# Side-chain swaps in a nanobody against a YegP family protein

Target, a YegP family protein from Planctomycetaceae: MPAKFVLKKIKNGEVKFNLHAANGEIILSSESYKQKSSAKRGIASVQKNCENDSRYDRRENRSKKPYFVLRAANSKIIGQSEYYSTPAMMEKGIKAVMKAGSTTAVEDLT

Starting nanobody, numbered sequentially along the chain: EVQLVESGGGLVQAGGSLRLSCVASGITLDSYYLAWYRQPPGNERDWVATIYDGGTYYADSVKGRFTVSRDNAKNTLYLQMNSLEPEDTATYYCWDGSHRIWGQGTLVTVSS

Co-folded model of the target and the binder:
């Protein structure tokens, strides 16, 4: 299966997207948006920024689990990873987003 | 003034070894999360090795050849690079995850 973005509606009526790797795993999730058009602009921003390592901000949550966020050139967060058990797994996640994030495939489930 | 300064890069023949150092000033490197990345010419920056929560982790391409370590008394992070190959040619950067700062980089060139 090719990598794809999936748009979906969440319980409060807002829209978010997930980026799925070719193996079907979710490798990046957006914030929620009030408008589907804003979510689509977020997807375009991932496509534009995903191949640039400097756009990946490596972080830890309160439980000391590594994760990353992807940022646009203006530092706005476009998406966030899951929490990983090790830095090695987080780095693999970053590489997966770099590889998949330029996909033009979008599945609209809203 | 807070900074990380890498050194130890240079020209080396394939099969050779180098040890890189990353010295911190203005902060203590006694942090939980330290790493090395490298940027090959014309390519994006790649992860190399990490010290995290007392463990060490390596990219598959360097496992068994590179060793990351630290000396807290010298406020220094090290990367021992053995069995170097031309594909290891890159600018190497250290990164402190606790303070979220990057070094300036040191160039390693491996000739065949």
């Amino acid at each position: 299966m090719p990598a794809k973005f999936v748009l979906k509606k969440i319980k409060n009526g807002e829209v978010k997207f997930n980026l799925h790797a070719a193996n079907g795993e979710i490798i990046l999730s957006s914030e929620s948006y009030k408008q589907k058009s804003s979510a689509k602009r977020g997807i375009a921003s991932v496509q534009k920024n995903c191949e640039n390592d400097s756009r990946y901000d490596r972080r830890e949550n309160r439980s000391k689990k590594p994760y990353f966020v992807l940022r646009a050139a203006n530092s706005k967060i476009i998406g966030q990873s899951e929490y990983y058990s090790t830095p090695a797994m987080m780095e693999k996640g970053i590489k997966a987003v770099m590889k998949a994030g330029s996909t033009t495939a979008v599945e609209d489930l809203t | 003034e807070v900074q990380l300064v890498e050194s130890g890069g240079g020209l080396v023949q394939a099969g050779g070894s180098l040890r890189l150092s990353c010295v911190a000033s203005g902060i203590t490197l006694d942090s939980y999360y330290l790493a090395w990345y490298r940027q090959p010419p014309g390519n994006e920056r790649d992860w190399v090795a990490t010290i995290y929560d007392g463990g060490t982790y390596y990219a598959d391409s360097v496992k068994g050849r590179f060793t990351v370590s630290r000396d807290n008394a010298k406020n220094t992070l090290y990367l021992q690079m053995n069995s170097l190959e031309p594909e290891d040619t890159a600018t190497y950067y250290c990164w402190d995850g606790s303070h979220r700062i990057w070094g300036q980089g040191t160039l390693v060139t491996v000739s065949s």

All structures and binding effects here are computed estimates that only experiments could confirm.

## 1. Y52M

The binder's Tyr52, in CDR2, hydrogen-bonds to the target's Glu60 and Lys64 backbone and rests against Glu60, Pro66 and Pro87. Gain, loss or no change from Y52M?

A predicted loss, so the starting design remains the baseline. Methionine still touches target Glu60 and Pro87 but gives up Pro66 and both hydrogen bonds, and neighbouring contacts shift. A flexible, nonpolar chain probably cannot replace a ring bearing a hydrogen-bond donor.

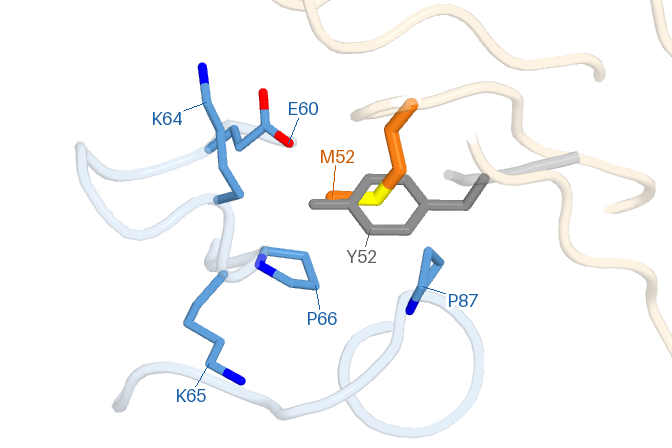
Y52M near target Glu60, Lys64, Pro66 and Pro87, with the old side chain gray, the new one orange and target residues blue. Dashes in these pictures mark polar contacts in a single prediction; the text counts only contacts that most of the models share.

## 2. Y32F+Y33S+R100Y

In CDR1, Tyr32 touches target Lys64 and Tyr33 touches target Glu60. In CDR3, Arg100 forms a salt bridge with target Asp57 and hydrogen-bonds to the Arg58 backbone. True or false: Y32F+Y33S+R100Y weakens binding.

True, predicted binding is far weaker. No reliable bound arrangement emerges. Losing a charge and a ring could both matter, but this mutant cannot separate the swaps.

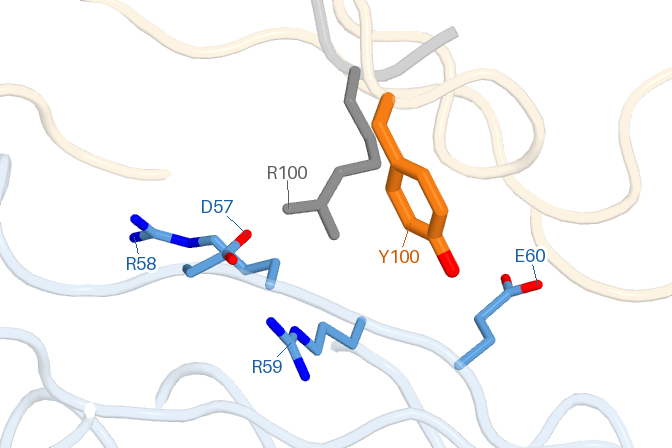
R100Y beside target Asp57, Arg58, Arg59 and Glu60.

## 3. R100G

The binder's Arg100 pairs with target Asp57, though it also lies near the positive Arg59. Does R100G cost us anything?

Yes, a great deal of predicted binding is lost, and the binder's placement becomes uncertain. Glycine cannot form the salt bridge and may loosen the loop, which apparently outweighs any relief from repulsion.

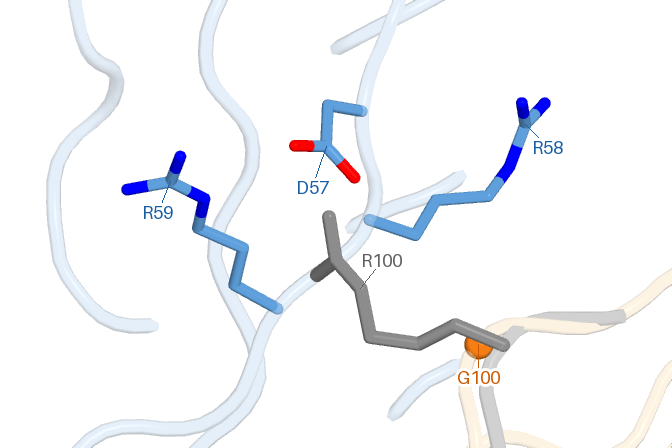
R100G beside target Asp57, Arg58 and Arg59.

## 4. D30S

The binder's Asp30, in CDR1, has no lasting contact with the target. Is D30S a help, a hindrance or neither?

A predicted help, and this mutant becomes the baseline. Ser30 also stays clear of the target, so its contacts do not explain the gain. Removing a negative charge may act indirectly, perhaps through the loop's shape.

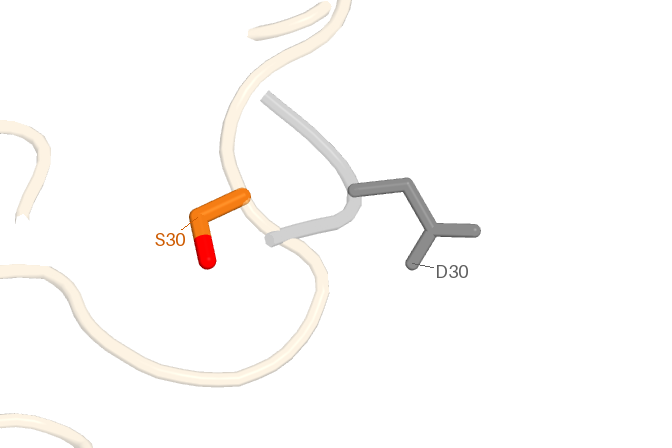
D30S, with the old binder laid onto the new pose and no target residue close enough to draw.

## 5. Y32F+Y33F+Y57D

In the new baseline, Tyr32 touches target Glu60 and Lys64, and Tyr33 touches Glu60. Tyr57, in CDR2, covers target Thr86, Pro87 and Ala88, where a helix begins. Does Y32F+Y33F+Y57D leave binding intact?

No, it severely impairs predicted binding, leaving no trustworthy model of the complex. Aspartate seems ill suited to that largely nonpolar patch, though the hydroxyls removed from CDR1 may also count.

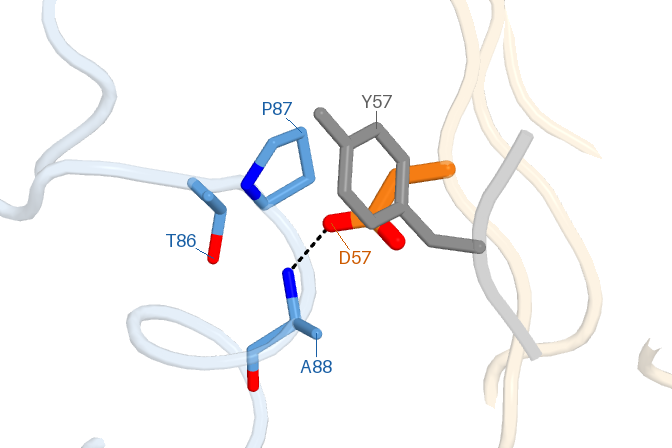
Y57D beside target Thr86, Pro87 and Ala88.

## 6. W95Y

The binder's Trp95, in CDR3, only grazes target Arg58. Is W95Y likely to hurt the interaction?

Yes, it is predicted to hurt badly. Tyr95 lies against target Arg58 and hydrogen-bonds to its backbone, but the binder's Arg100 loses its own bond to that backbone, and Tyr52 loses its bond to target Glu60. Tryptophan may support the surrounding geometry more than its light contact suggests.

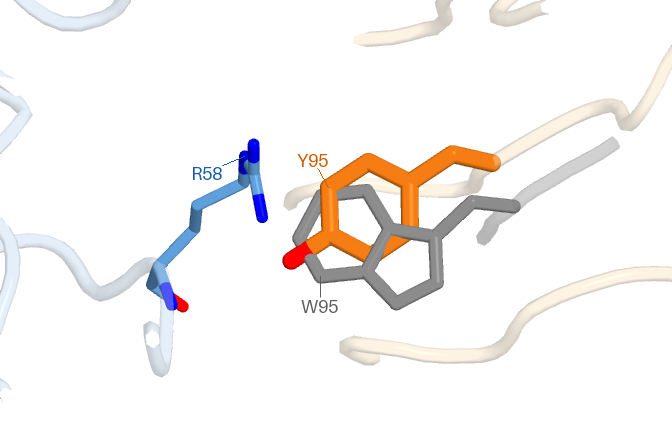
W95Y beside target Arg58.

## 7. S31T

The binder's Ser31, in CDR1, makes no persistent target contact. Gain, loss or no change from S31T?

Essentially no predicted change, and the baseline keeps serine. Threonine does not engage the target either, so its extra methyl group probably has little to add or disturb.

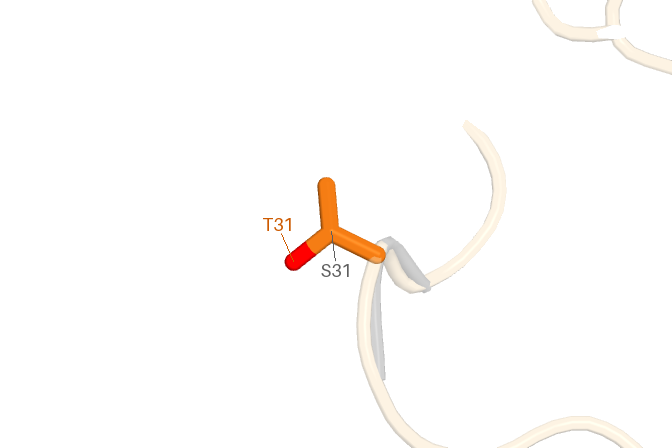
S31T, with no target residue close enough to draw.

## 8. R100N

The binder's Arg100 holds a target strand through Asp57 and the Arg58 backbone. True or false: R100N makes a weaker binder.

True, it is predicted to be weaker. Asparagine only brushes target Asp57. Although polar, it seems to lack the reach and charge needed to keep the salt bridge and backbone bond.

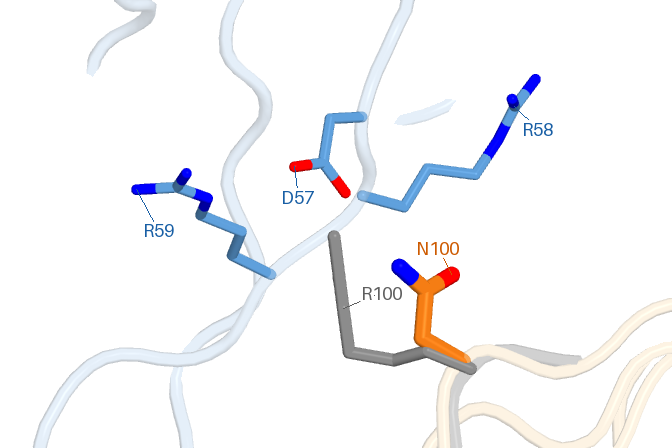
R100N beside target Asp57, Arg58 and Arg59.

## 9. Y33I

The binder's Tyr33 lies against target Glu60. Does Y33I cost us any binding?

Yes, the predicted cost is large, and the model cannot settle on a bound position. A branched aliphatic side chain may be a poor substitute for the flat ring.

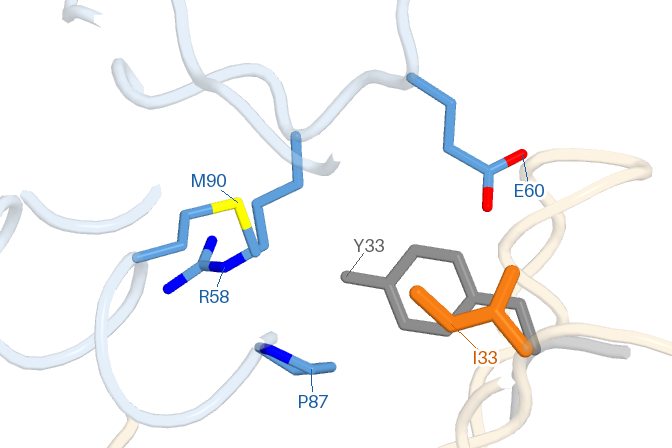
Y33I near target Arg58, Glu60, Pro87 and Met90.

## 10. R100S

The binder's Arg100 supplies a positive partner for target Asp57. What is the verdict on R100S: help, hindrance or neither?

A major hindrance in the prediction. Serine keeps no stable contact with the target. With glycine and asparagine also faring poorly, the position appears to need a long, positive side chain.

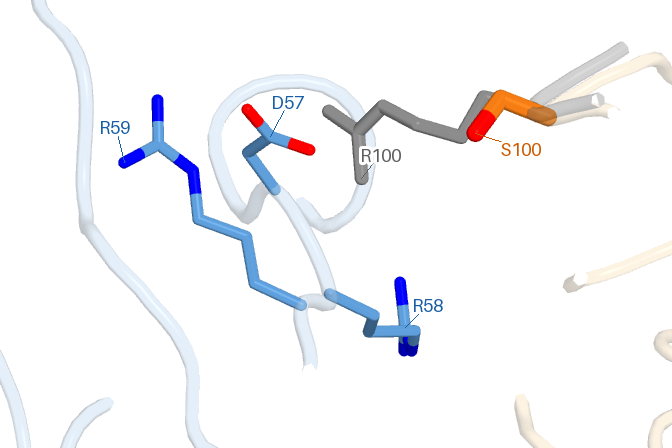
R100S beside target Asp57, Arg58 and Arg59.

## 11. Y57A

The ring of binder Tyr57 spans target Thr86, Pro87 and Ala88. Does Y57A leave binding intact?

No, predicted binding drops sharply and the docking becomes unreliable. Alanine adds no charge and nothing else is swapped, so the missing tyrosine surface is the likely cause.

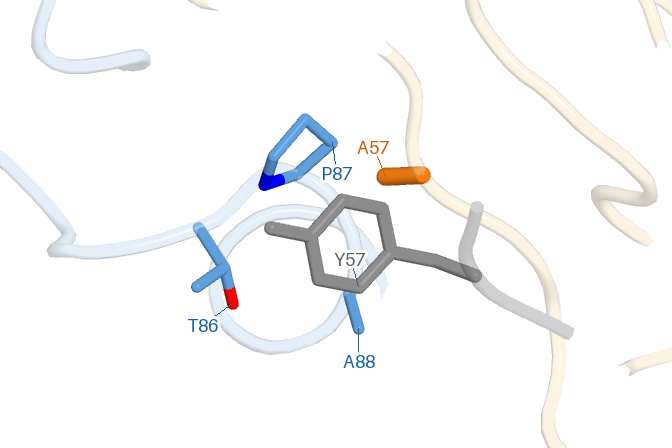
Y57A beside target Thr86, Pro87 and Ala88.

## 12. L29F+Y52K+S98K

Leu29 in CDR1 and Ser98 in CDR3 have no regular target contacts, while Tyr52 reaches target Glu60, Lys64, Pro66 and Pro87. Is L29F+Y52K+S98K likely to hurt?

Yes, it is predicted to hurt. Lys52 forms a salt bridge with target Glu60 and keeps the Lys64 backbone bond and Pro87 contact, but loses Pro66. Binder Tyr33 gains target Pro87, while Arg100 loses its backbone bond. The new charge pair may not repay the lost ring, although Phe29 and Lys98, both still off the interface, could share the blame.

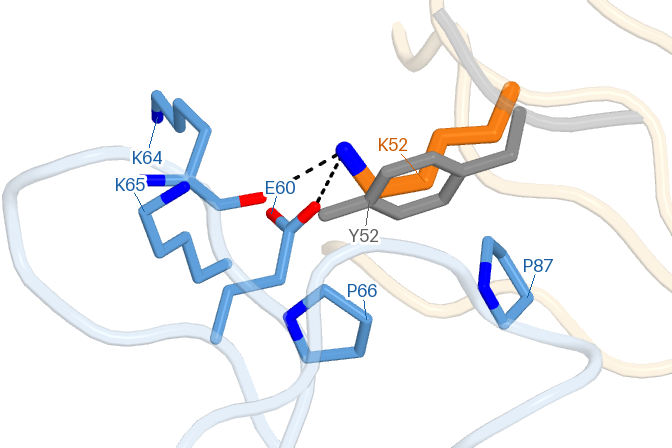
Y52K near target Glu60, Lys64, Pro66 and Pro87.

## 13. Y32R

The binder's Tyr32 leans on target Glu60 and Lys64. Gain, loss or no change from Y32R?

A predicted gain, and Arg32 joins Ser30 in the baseline. Arginine forms a salt bridge with target Glu60 while still lying against Lys64. The attraction apparently outweighs having that lysine's positive charge nearby.

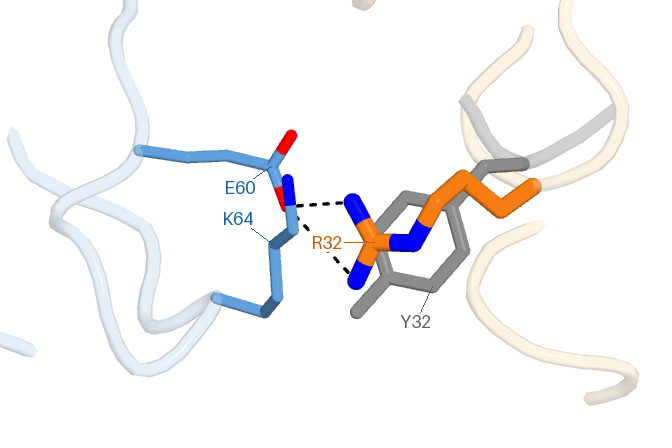
Y32R beside target Glu60 and Lys64.

## 14. L34G+T50I+Y52W

Leu34 in CDR1 does not engage the target, and Thr50 in CDR2 touches target Pro87. Tyr52 bonds to target Glu60 and the Lys64 backbone and meets both Pro66 and Pro87. True or false: L34G+T50I+Y52W weakens binding.

False, predicted binding strengthens, and all three swaps enter the baseline. Trp52 keeps a hydrogen bond to target Glu60, touches both prolines and adds Thr86, though the Lys64 bond goes. Ile50 stays on Pro87, and Gly34 makes no contact. Binder Tyr33 picks up Pro87 as Tyr57 leaves it, and Arg100 trades its backbone bond for contact with target Arg59. More nonpolar surface around Pro87 may explain the gain, but no single swap can take the credit.

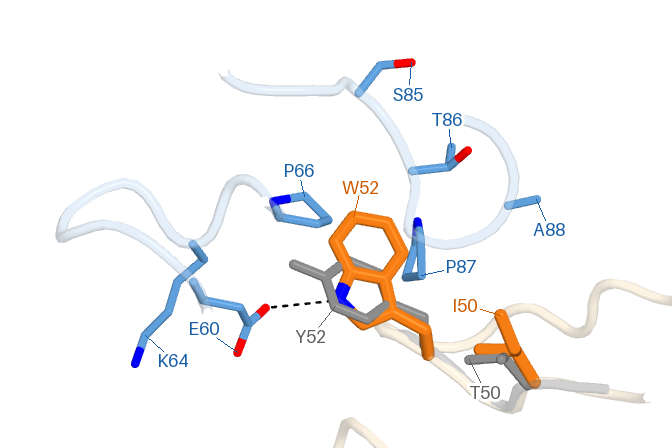
Y52W and T50I near target Glu60, Pro66, Thr86 and Pro87.

## 15. Y33I+Y57F+R100N

Binder Tyr33 now touches target Glu60 and Pro87, Tyr57 touches Thr86 and Ala88, and Arg100 still pairs with Asp57. Does Y33I+Y57F+R100N cost us anything?

Yes, predicted binding falls steeply, with no dependable placement. Y33I and R100N were each harmful alone, so this says little about phenylalanine at position 57.

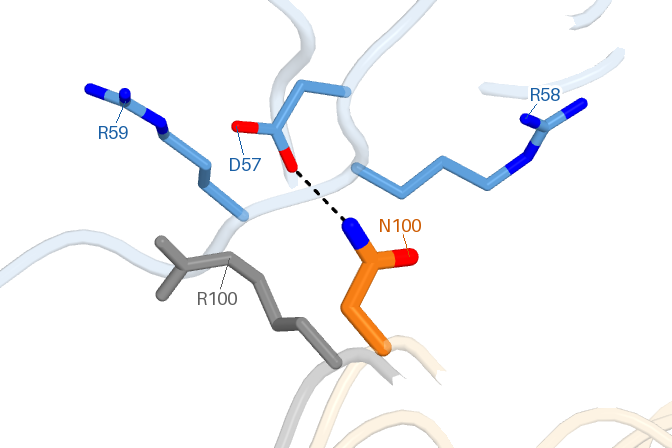
R100N beside target Asp57, Arg58 and Arg59.

## 16. R32W+I50D+Y57P

Binder Arg32 pairs with target Glu60, Ile50 rests on Pro87, and Tyr57 covers Thr86 and Ala88. Is R32W+I50D+Y57P a help, a hindrance or neither?

A severe predicted hindrance, with the bound arrangement left in doubt. The mutant removes a salt bridge, puts a charge at a nonpolar contact and replaces an aromatic ring with backbone-constraining proline. Any of these could contribute.

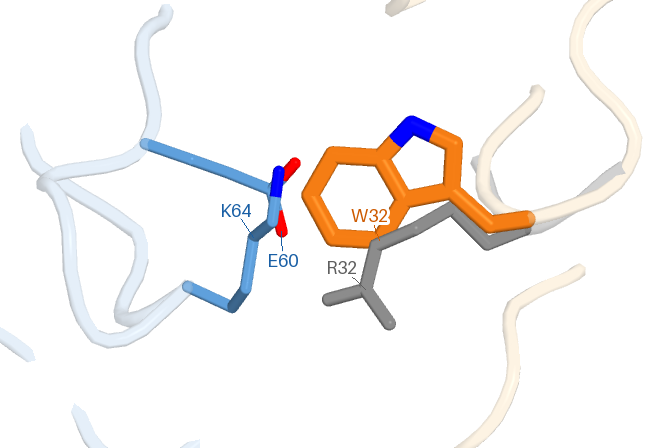
R32W near target Glu60 and Lys64, with the mutant laid onto the earlier design's pose.

## 17. I50F+Y57D+W95M

Binder Ile50 and Tyr57 together cover target Thr86 through Ala88, and Trp95 lies against Arg58. Does I50F+Y57D+W95M leave binding intact?

No, it is predicted to impair binding greatly, and no convincing complex forms. Earlier single swaps at positions 57 and 95 were very costly, so those are plausible causes. The effect of Phe50 remains unknown.

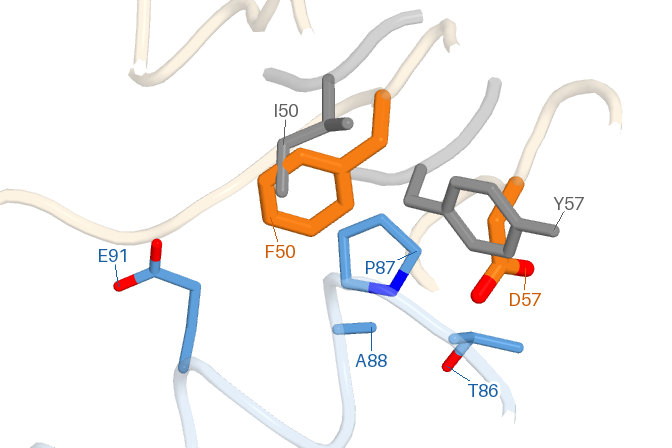
I50F and Y57D near target Thr86, Pro87, Ala88 and Glu91.

## 18. Y33V

The binder's Tyr33 bridges target Glu60 and Pro87. Is Y33V likely to hurt the interaction?

Yes, predicted binding weakens, and the baseline keeps tyrosine. Valine loses Pro87 and hardly reaches Glu60, while binder Trp52 and Tyr57 shift their contacts. As with isoleucine, the missing ring probably matters. Valine's milder penalty comes on a different baseline, so the two cannot be compared directly.

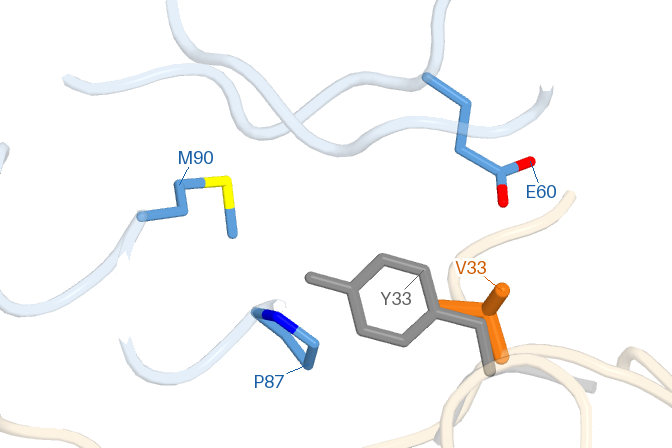
Y33V near target Glu60, Pro87 and Met90.

## What this target wants from a binder

The best design is mutant 14, carrying D30S+Y32R+L34G+T50I+Y52W. Its modelled interface is confident, and its predicted binding is far better than the start's.

Final sequence: EVQLVESGGGLVQAGGSLRLSCVASGITLSSRYGAWYRQPPGNERDWVAIIWDGGTYYADSVKGRFTVSRDNAKNTLYLQMNSLEPEDTATYYCWDGSHRIWGQGTLVTVSS

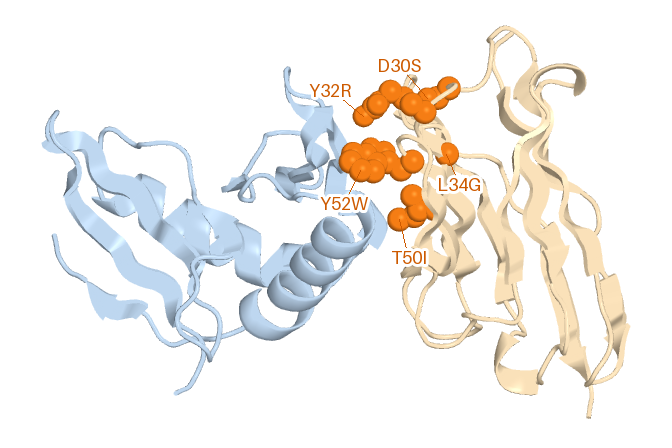
The whole final complex, with the target pale blue, the binder pale orange and the side chains that differ from the start as orange spheres.

The predictions favor long, positive side chains facing the target's acidic strand residues: binder Arg100 for Asp57 and Arg32 for Glu60. Both are favored despite nearby positive charges on the target.

They also favor aromatic and nonpolar cover around target Pro87. That means tyrosine at binder positions 33 and 57, and a ring that can donate a hydrogen bond at 52, where tryptophan succeeds together with Ile50 and Gly34. Trp95 is preferred beside target Arg58, and Ser30 helps for reasons the contacts do not reveal.

The framework contributes too, although no swap tests it. Binder Tyr37 hydrogen-bonds to target Arg58 and Glu91, Trp47 lies against Ala88 and Glu91, and Glu44 bonds to the Asp53 backbone. Binder Arg45 and Asp46 form salt bridges with target Asp53 and Lys95, respectively.

The predictions argue against shortening Arg100, removing the rings at 33, 52 or 57, or replacing Trp95 with tyrosine. Acidic residues facing the Pro87 patch also look unfavorable, though they appear only in combined swaps. A new hydrogen bond or salt bridge is no assurance of a predicted gain when existing contacts are lost with it.